Side-chain swaps in a minibinder against a SiaC family protein

The target was a SiaC family regulatory phosphoprotein domain-containing protein, possibly a single domain of it.

Target sequence: MDNLFIAASASSPEVDFRFEQRQLSLKGESYPENAAQFWGEIIATLRRFLADDSADAPLTVNVALAYFNSSSTKMLFSLFDALNEKAEAGTEVILNWYHDEDDDTIFEFGQELQEDFPALVFHDHAVSNG

Its site comprised two helical stretches, S70 to D81 and D104 to D116, and nearby loops, including the one from A66 to N69. The binder, an 86-residue helical miniprotein, faced this site with helices 1 and 3.

Starting binder: NEERFRRLLERDIEAGYELMEELRVLRDEDEEGRLSDEEYEELVEELREIAEDFRDNEDNPSAFKRIARKAQRLIFRIERLIRRLR

All structures and binding effects described here were computed, and none was measured. Each variant carried one swap in the binder and was compared with the template, the best design up to that point.

1. F76L made a far poorer predicted binder. On binder helix 3, F76 had nestled among target F68, T73, F77, F109, E112 and L113, whereas leucine reached only F68, T73 and F109. Neighbouring contacts shifted too. The smaller side chain probably underfilled this largely hydrophobic pocket, and the template was unchanged.

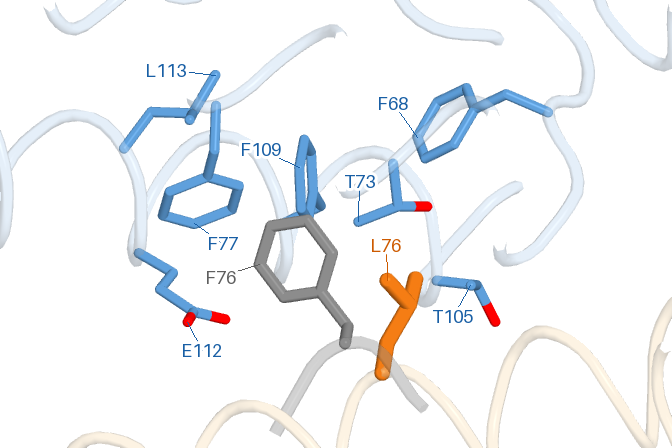
F76L near target F68, T73, F77, F109 and L113, with the old side chain gray, the new one orange and target residues blue. Each close-up shows one of several predicted models, with close polar atoms joined by dashes; some don't hold up in repeat predictions, and the text doesn't count them.

2. With I75V, predicted affinity stayed about level. Both side chains at this helix 3 position rested against target S70, suggesting that the extra carbon of isoleucine added little. The template kept I75.

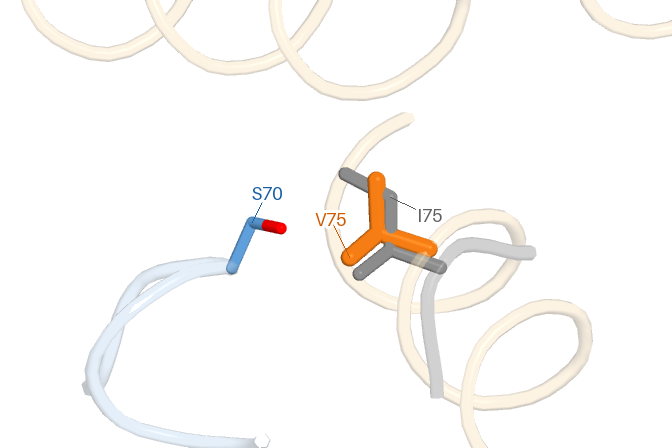
I75V beside target S70.

3. D12V was expected to reduce affinity sharply and was discarded. From binder helix 1, D12 had hydrogen-bonded to target Y67 and the backbone of S70. The valine variant could not be placed reliably on the target, so its contacts were unknown. A valine side chain cannot form hydrogen bonds, which may have removed an anchor.

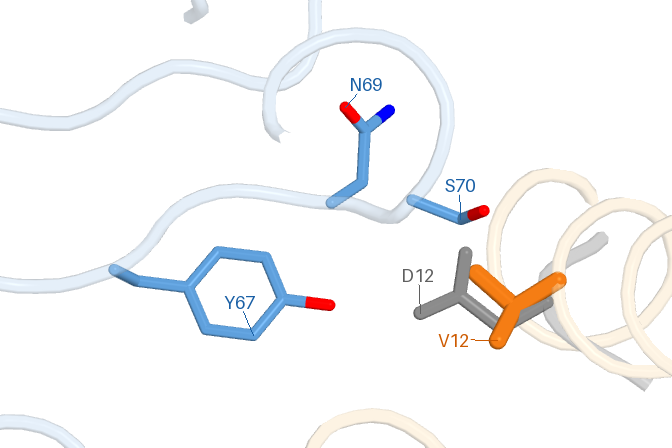
D12V with target Y67, N69 and S70.

4. Predicted affinity rose with D12E. Glutamate gave up the hydrogen bond to target Y67 but kept the one to the S70 backbone, added another to S70 itself, and lay against N69 and S70. One more methylene apparently seated the carboxylate better, although binder R4 lost its salt bridge to target E29. This variant became the template.

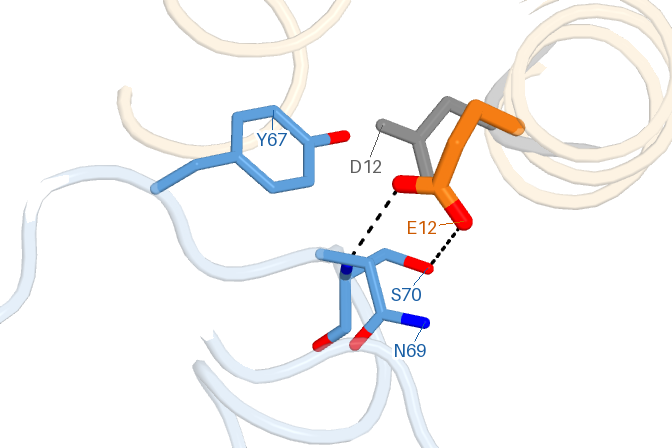
D12E with target Y67, N69 and S70.

5. A15I caused a large fall in predicted affinity. Alanine and isoleucine at this helix 1 position both only grazed target S70, while the salt bridge from binder R11 to target E33 disappeared. The bulkier residue may have displaced the helix, but the contacts did not account well for so large an effect. A15 stayed.

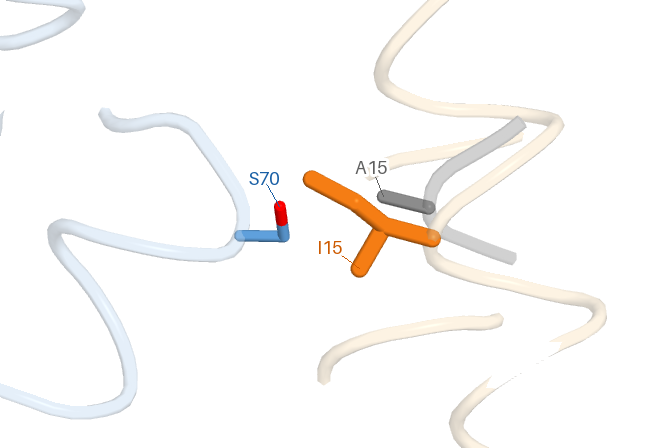
A15I near target S70.

6. The E79D variant was a poorer predicted binder and was set aside. On binder helix 3, E79 had lain against target T73, K74 and F77; aspartate held no lasting contact. Binder F76 also lost touch with target F77 and E112, and Q72 with target F109, despite some new contacts elsewhere. Since the charge was the same, shorter reach was the likely cause.

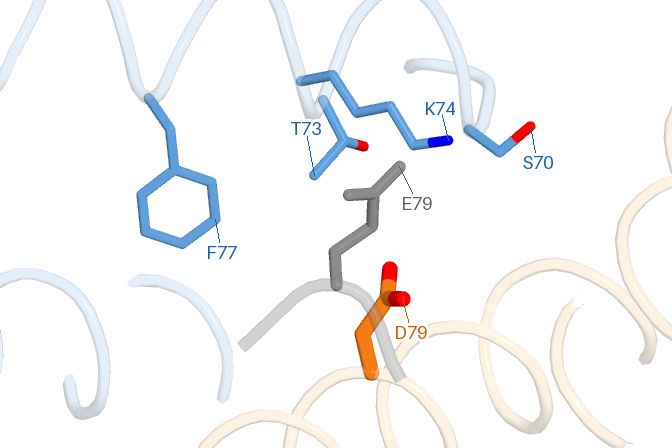
E79D with target T73, K74 and F77.

7. L8W lowered predicted affinity greatly. Leucine on binder helix 1 had leaned on target Y31, but tryptophan met Y67 instead, and the salt bridge between binder R11 and target E33 was lost. The large indole perhaps could not fit where leucine had sat. The template retained L8.

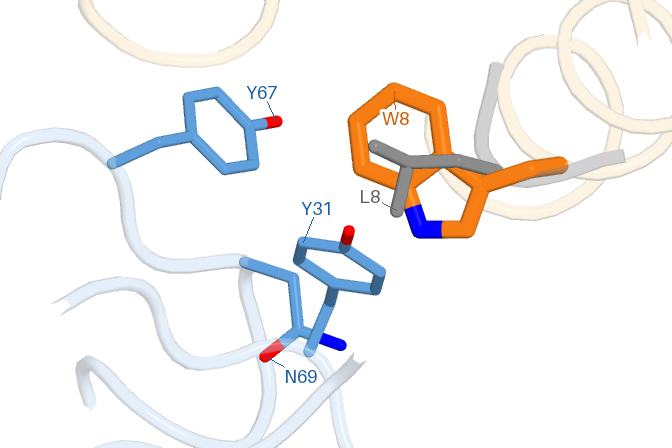
L8W with target Y31, Y67 and N69.

8. A steep drop in predicted affinity followed F76Y. Tyrosine still touched target F68, T73 and F109 and gained T105, but left F77, E112 and L113. Its hydroxyl bonded to the target F68 backbone, while binder Q72 lost its own bond there and binder R73 lost its bond to target T105. Accommodating the hydroxyl seemed to shift the ring and disrupt its neighbours, so F76 remained.

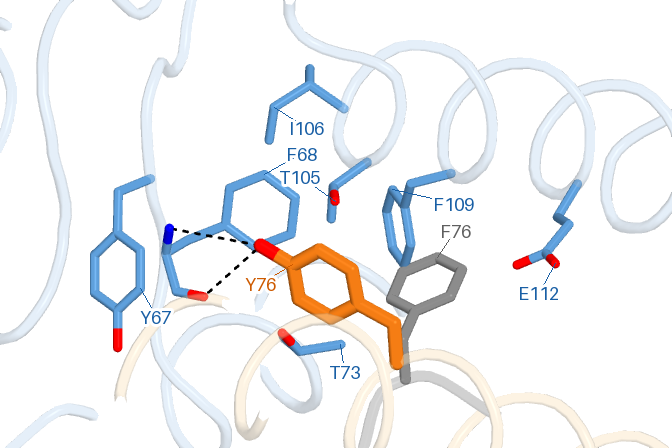
F76Y among target F68, T73, T105, F109 and E112.

9. E79I was expected to enhance affinity. Isoleucine kept the contacts with target T73 and F77 and dropped the one with K74. Glutamate had formed no salt bridge with that lysine, so its charge may have contributed little, and a hydrocarbon side chain plausibly suited the threonine methyl and phenyl ring better. The template now carried D12E+E79I.

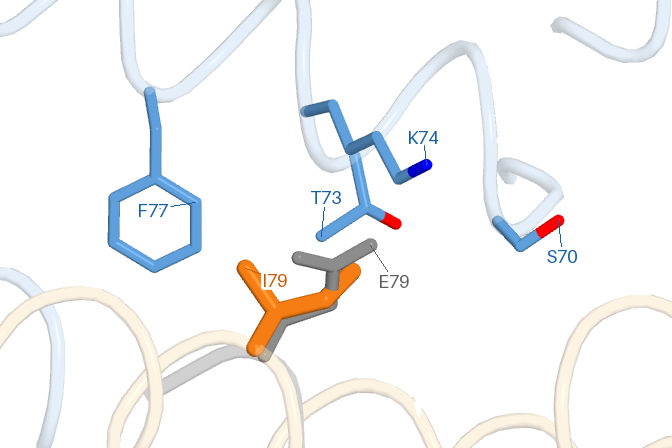
E79I with target T73, K74 and F77.

10. R83W left predicted affinity essentially unchanged. Arginine, near the end of binder helix 3, had rested on target F77 and formed a salt bridge with D81. Tryptophan lay across F77, S78 and D81, and binder R69 lost a hydrogen bond to the target A66 backbone. Broader packing may have offset the lost polar contacts. The swap was not adopted.

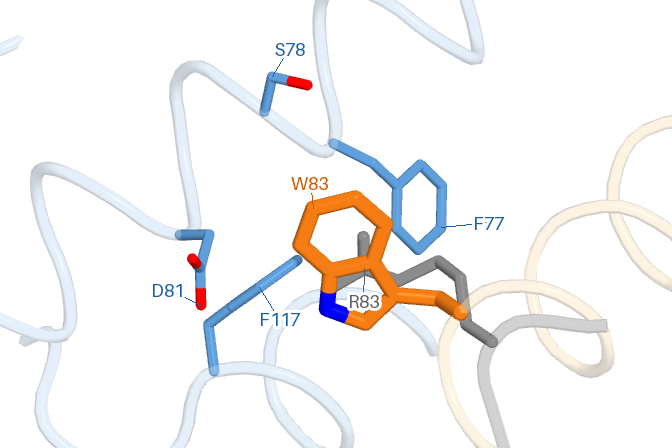
R83W with target F77, S78 and D81.

11. V44A made no appreciable difference to predicted affinity. This position on binder helix 2 had no persistent contact with the target before or after the swap, which fitted the outcome. V44 was kept.

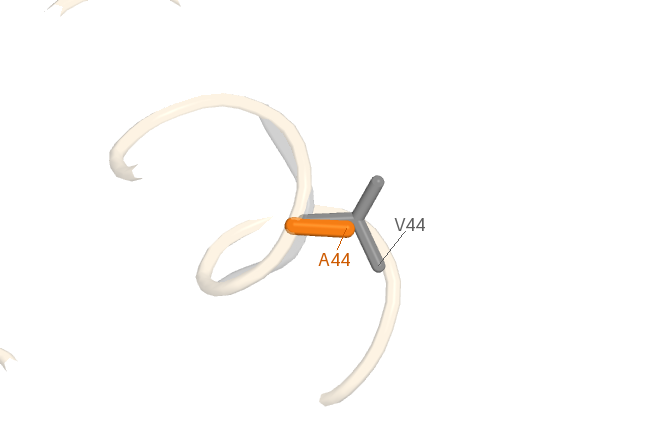
V44A, with no target residue close enough to be drawn.

12. E12Q gave a much poorer predicted binder. Glutamine still touched target N69 and bonded to Y67, but lost the packing and both hydrogen bonds that glutamate had made with S70. Binder R4 gained a bond to target S11. As the two side chains are nearly equal in size, the result pointed to the carboxylate, a strong hydrogen-bond acceptor, as the feature S70 favored. E12 stayed in the template.

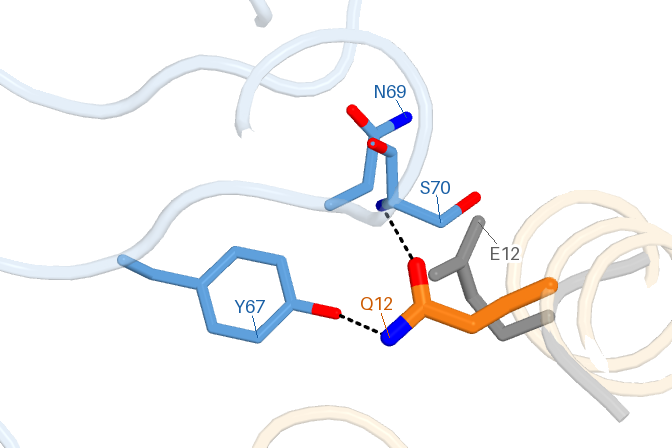
E12Q with target Y67, N69 and S70.

13. Predicted affinity was about the same with F5W. Phenylalanine on binder helix 1 had made no stable target contact, whereas tryptophan reached target Y67. Binder L8 also met Y67, and binder R4 touched and hydrogen-bonded to target Y31. It was unclear why these additions brought no benefit, and the swap was not carried forward.

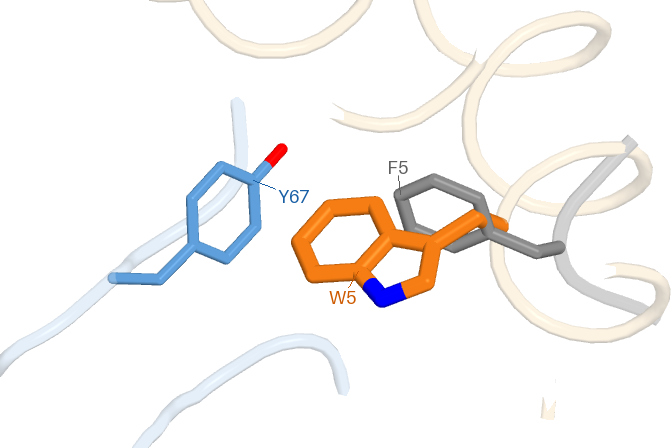
F5W beside target Y67.

14. Q72S was expected to reduce affinity. From binder helix 3, glutamine had pressed against target Y67 and F109 and hydrogen-bonded to the F68 backbone; serine only brushed those residues. Binder R69 also lost its contacts with target A66 and T105. Serine was probably too short to bridge the target's loop and helix, and Q72 was retained.

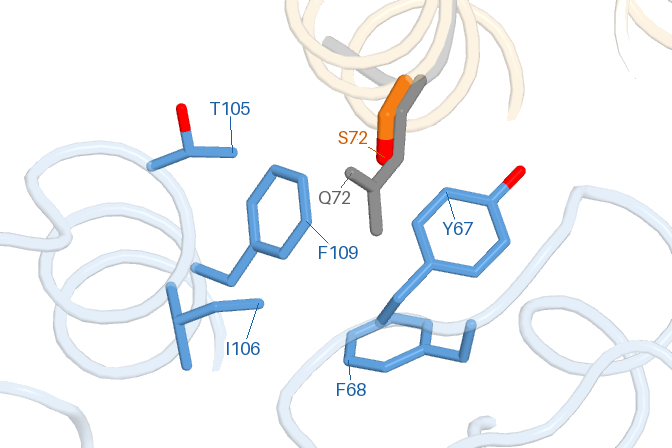
Q72S with target Y67, F68 and F109.

15. I75V, now made on the D12E+E79I template, again had little effect on predicted affinity. Valine kept the contact with target S70, supporting the view that either branched side chain would serve. The template did not change.

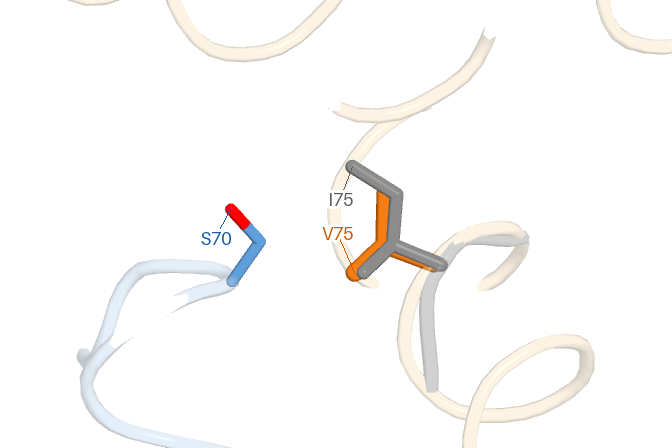
I75V next to target S70.

16. The R4N variant was about as good a predicted binder as the template. Near the start of binder helix 1, R4 by now only skimmed target A10 and S11, and asparagine made no lasting contact. There was evidently little to lose, and R4 stayed.

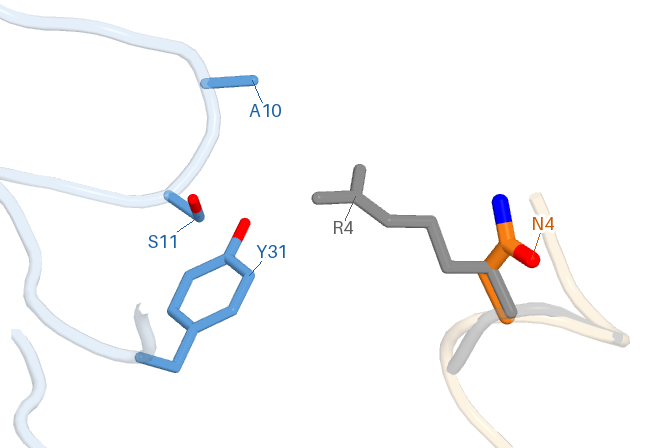
R4N near target A10, S11 and Y31.

17. With R4P, predicted affinity held roughly steady. Proline made no regular contact with the target, while binder L8 gained one with target Y67. Proline is often tolerated in the first turn of a helix, which may explain why it did no harm. The swap was not kept.

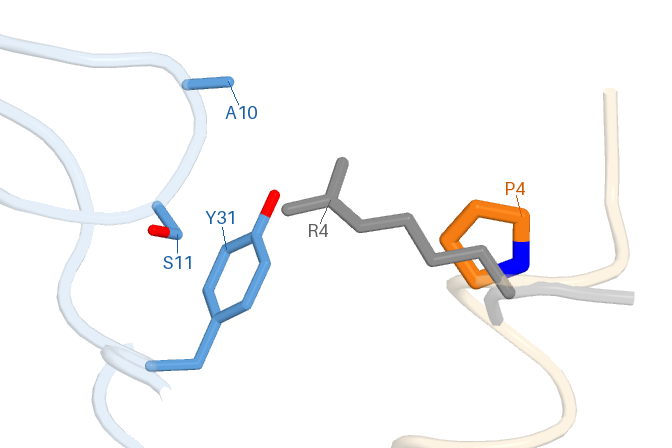
R4P near target A10, S11 and Y31.

18. Predicted affinity fell with R83G. Glycine lost both the packing on target F77 and the salt bridge to D81, and it also tends to weaken helices. Together with R83W, this suggested that a large side chain covering F77 mattered more than charge. The template kept R83.

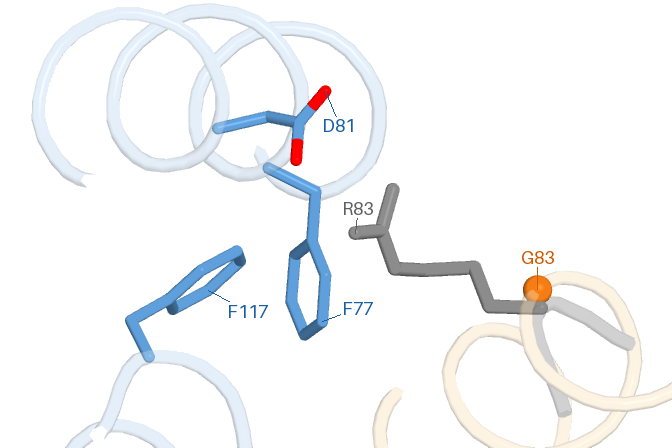
R83G with target F77, D81 and F117.

19. F76L on the D12E+E79I template was a poorer predicted binder, though by a smaller margin than in variant 1. This time leucine touched target F77, F109 and E112 but missed F68, T73 and L113, and binder Q72 traded target F109 for T105. In both models leucine covered only part of the pocket that phenylalanine spanned. F76 was retained.

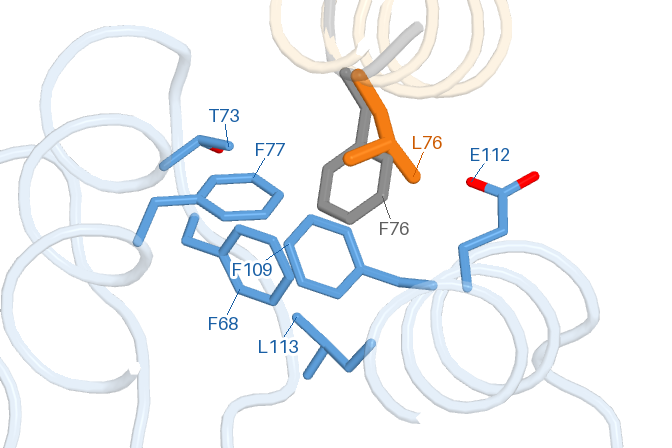
F76L among target F68, T73, F77, F109, E112 and L113.

The best design overall carried D12E+E79I. It was a far better predicted binder than the starting design, and its interface was modelled with confidence.

Final binder: NEERFRRLLEREIEAGYELMEELRVLRDEDEEGRLSDEEYEELVEELREIAEDFRDNEDNPSAFKRIARKAQRLIFRIIRLIRRLR

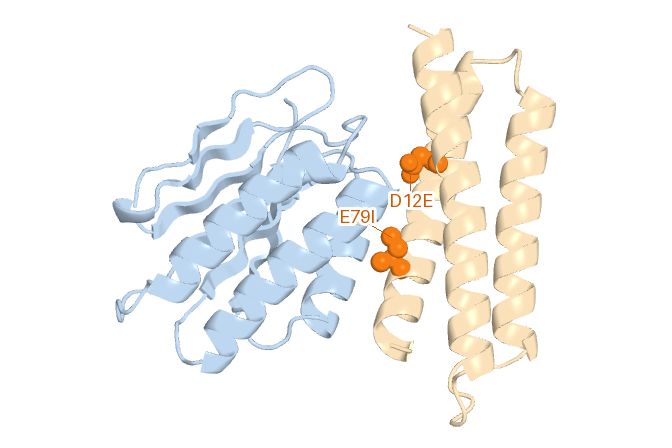
The whole final complex, with the target pale blue, the binder pale orange and the side chains changed by D12E+E79I as orange spheres.

The predictions favored a binder with a hydrophobic centre and well-placed polar anchors. At the centre, phenylalanine at binder position 76 filled the pocket lined by target F68, T73, F77, F109 and L113, and isoleucine at 79 extended the packing over T73 and F77. The favored anchors were glutamate at binder position 12, bonding to target S70, and glutamine at 72, reaching the target F68 backbone. Binder position 83 did best with a large side chain against target F77, either arginine or tryptophan, and helix 1 with leucine at 8 and alanine at 15. Binder R69, R73 and R80 met target D103, T105 and the acidic E112, E115 and D116, respectively, but were never swapped, so their importance was untested.

The predictions argued against leucine or tyrosine at binder position 76, valine or glutamine at 12, short side chains at 72, 79 and 83, and the added bulk of tryptophan at 8 or isoleucine at 15. Binder positions 4, 5, 44 and 75 tolerated the swaps tried, with no clear gain in predicted affinity.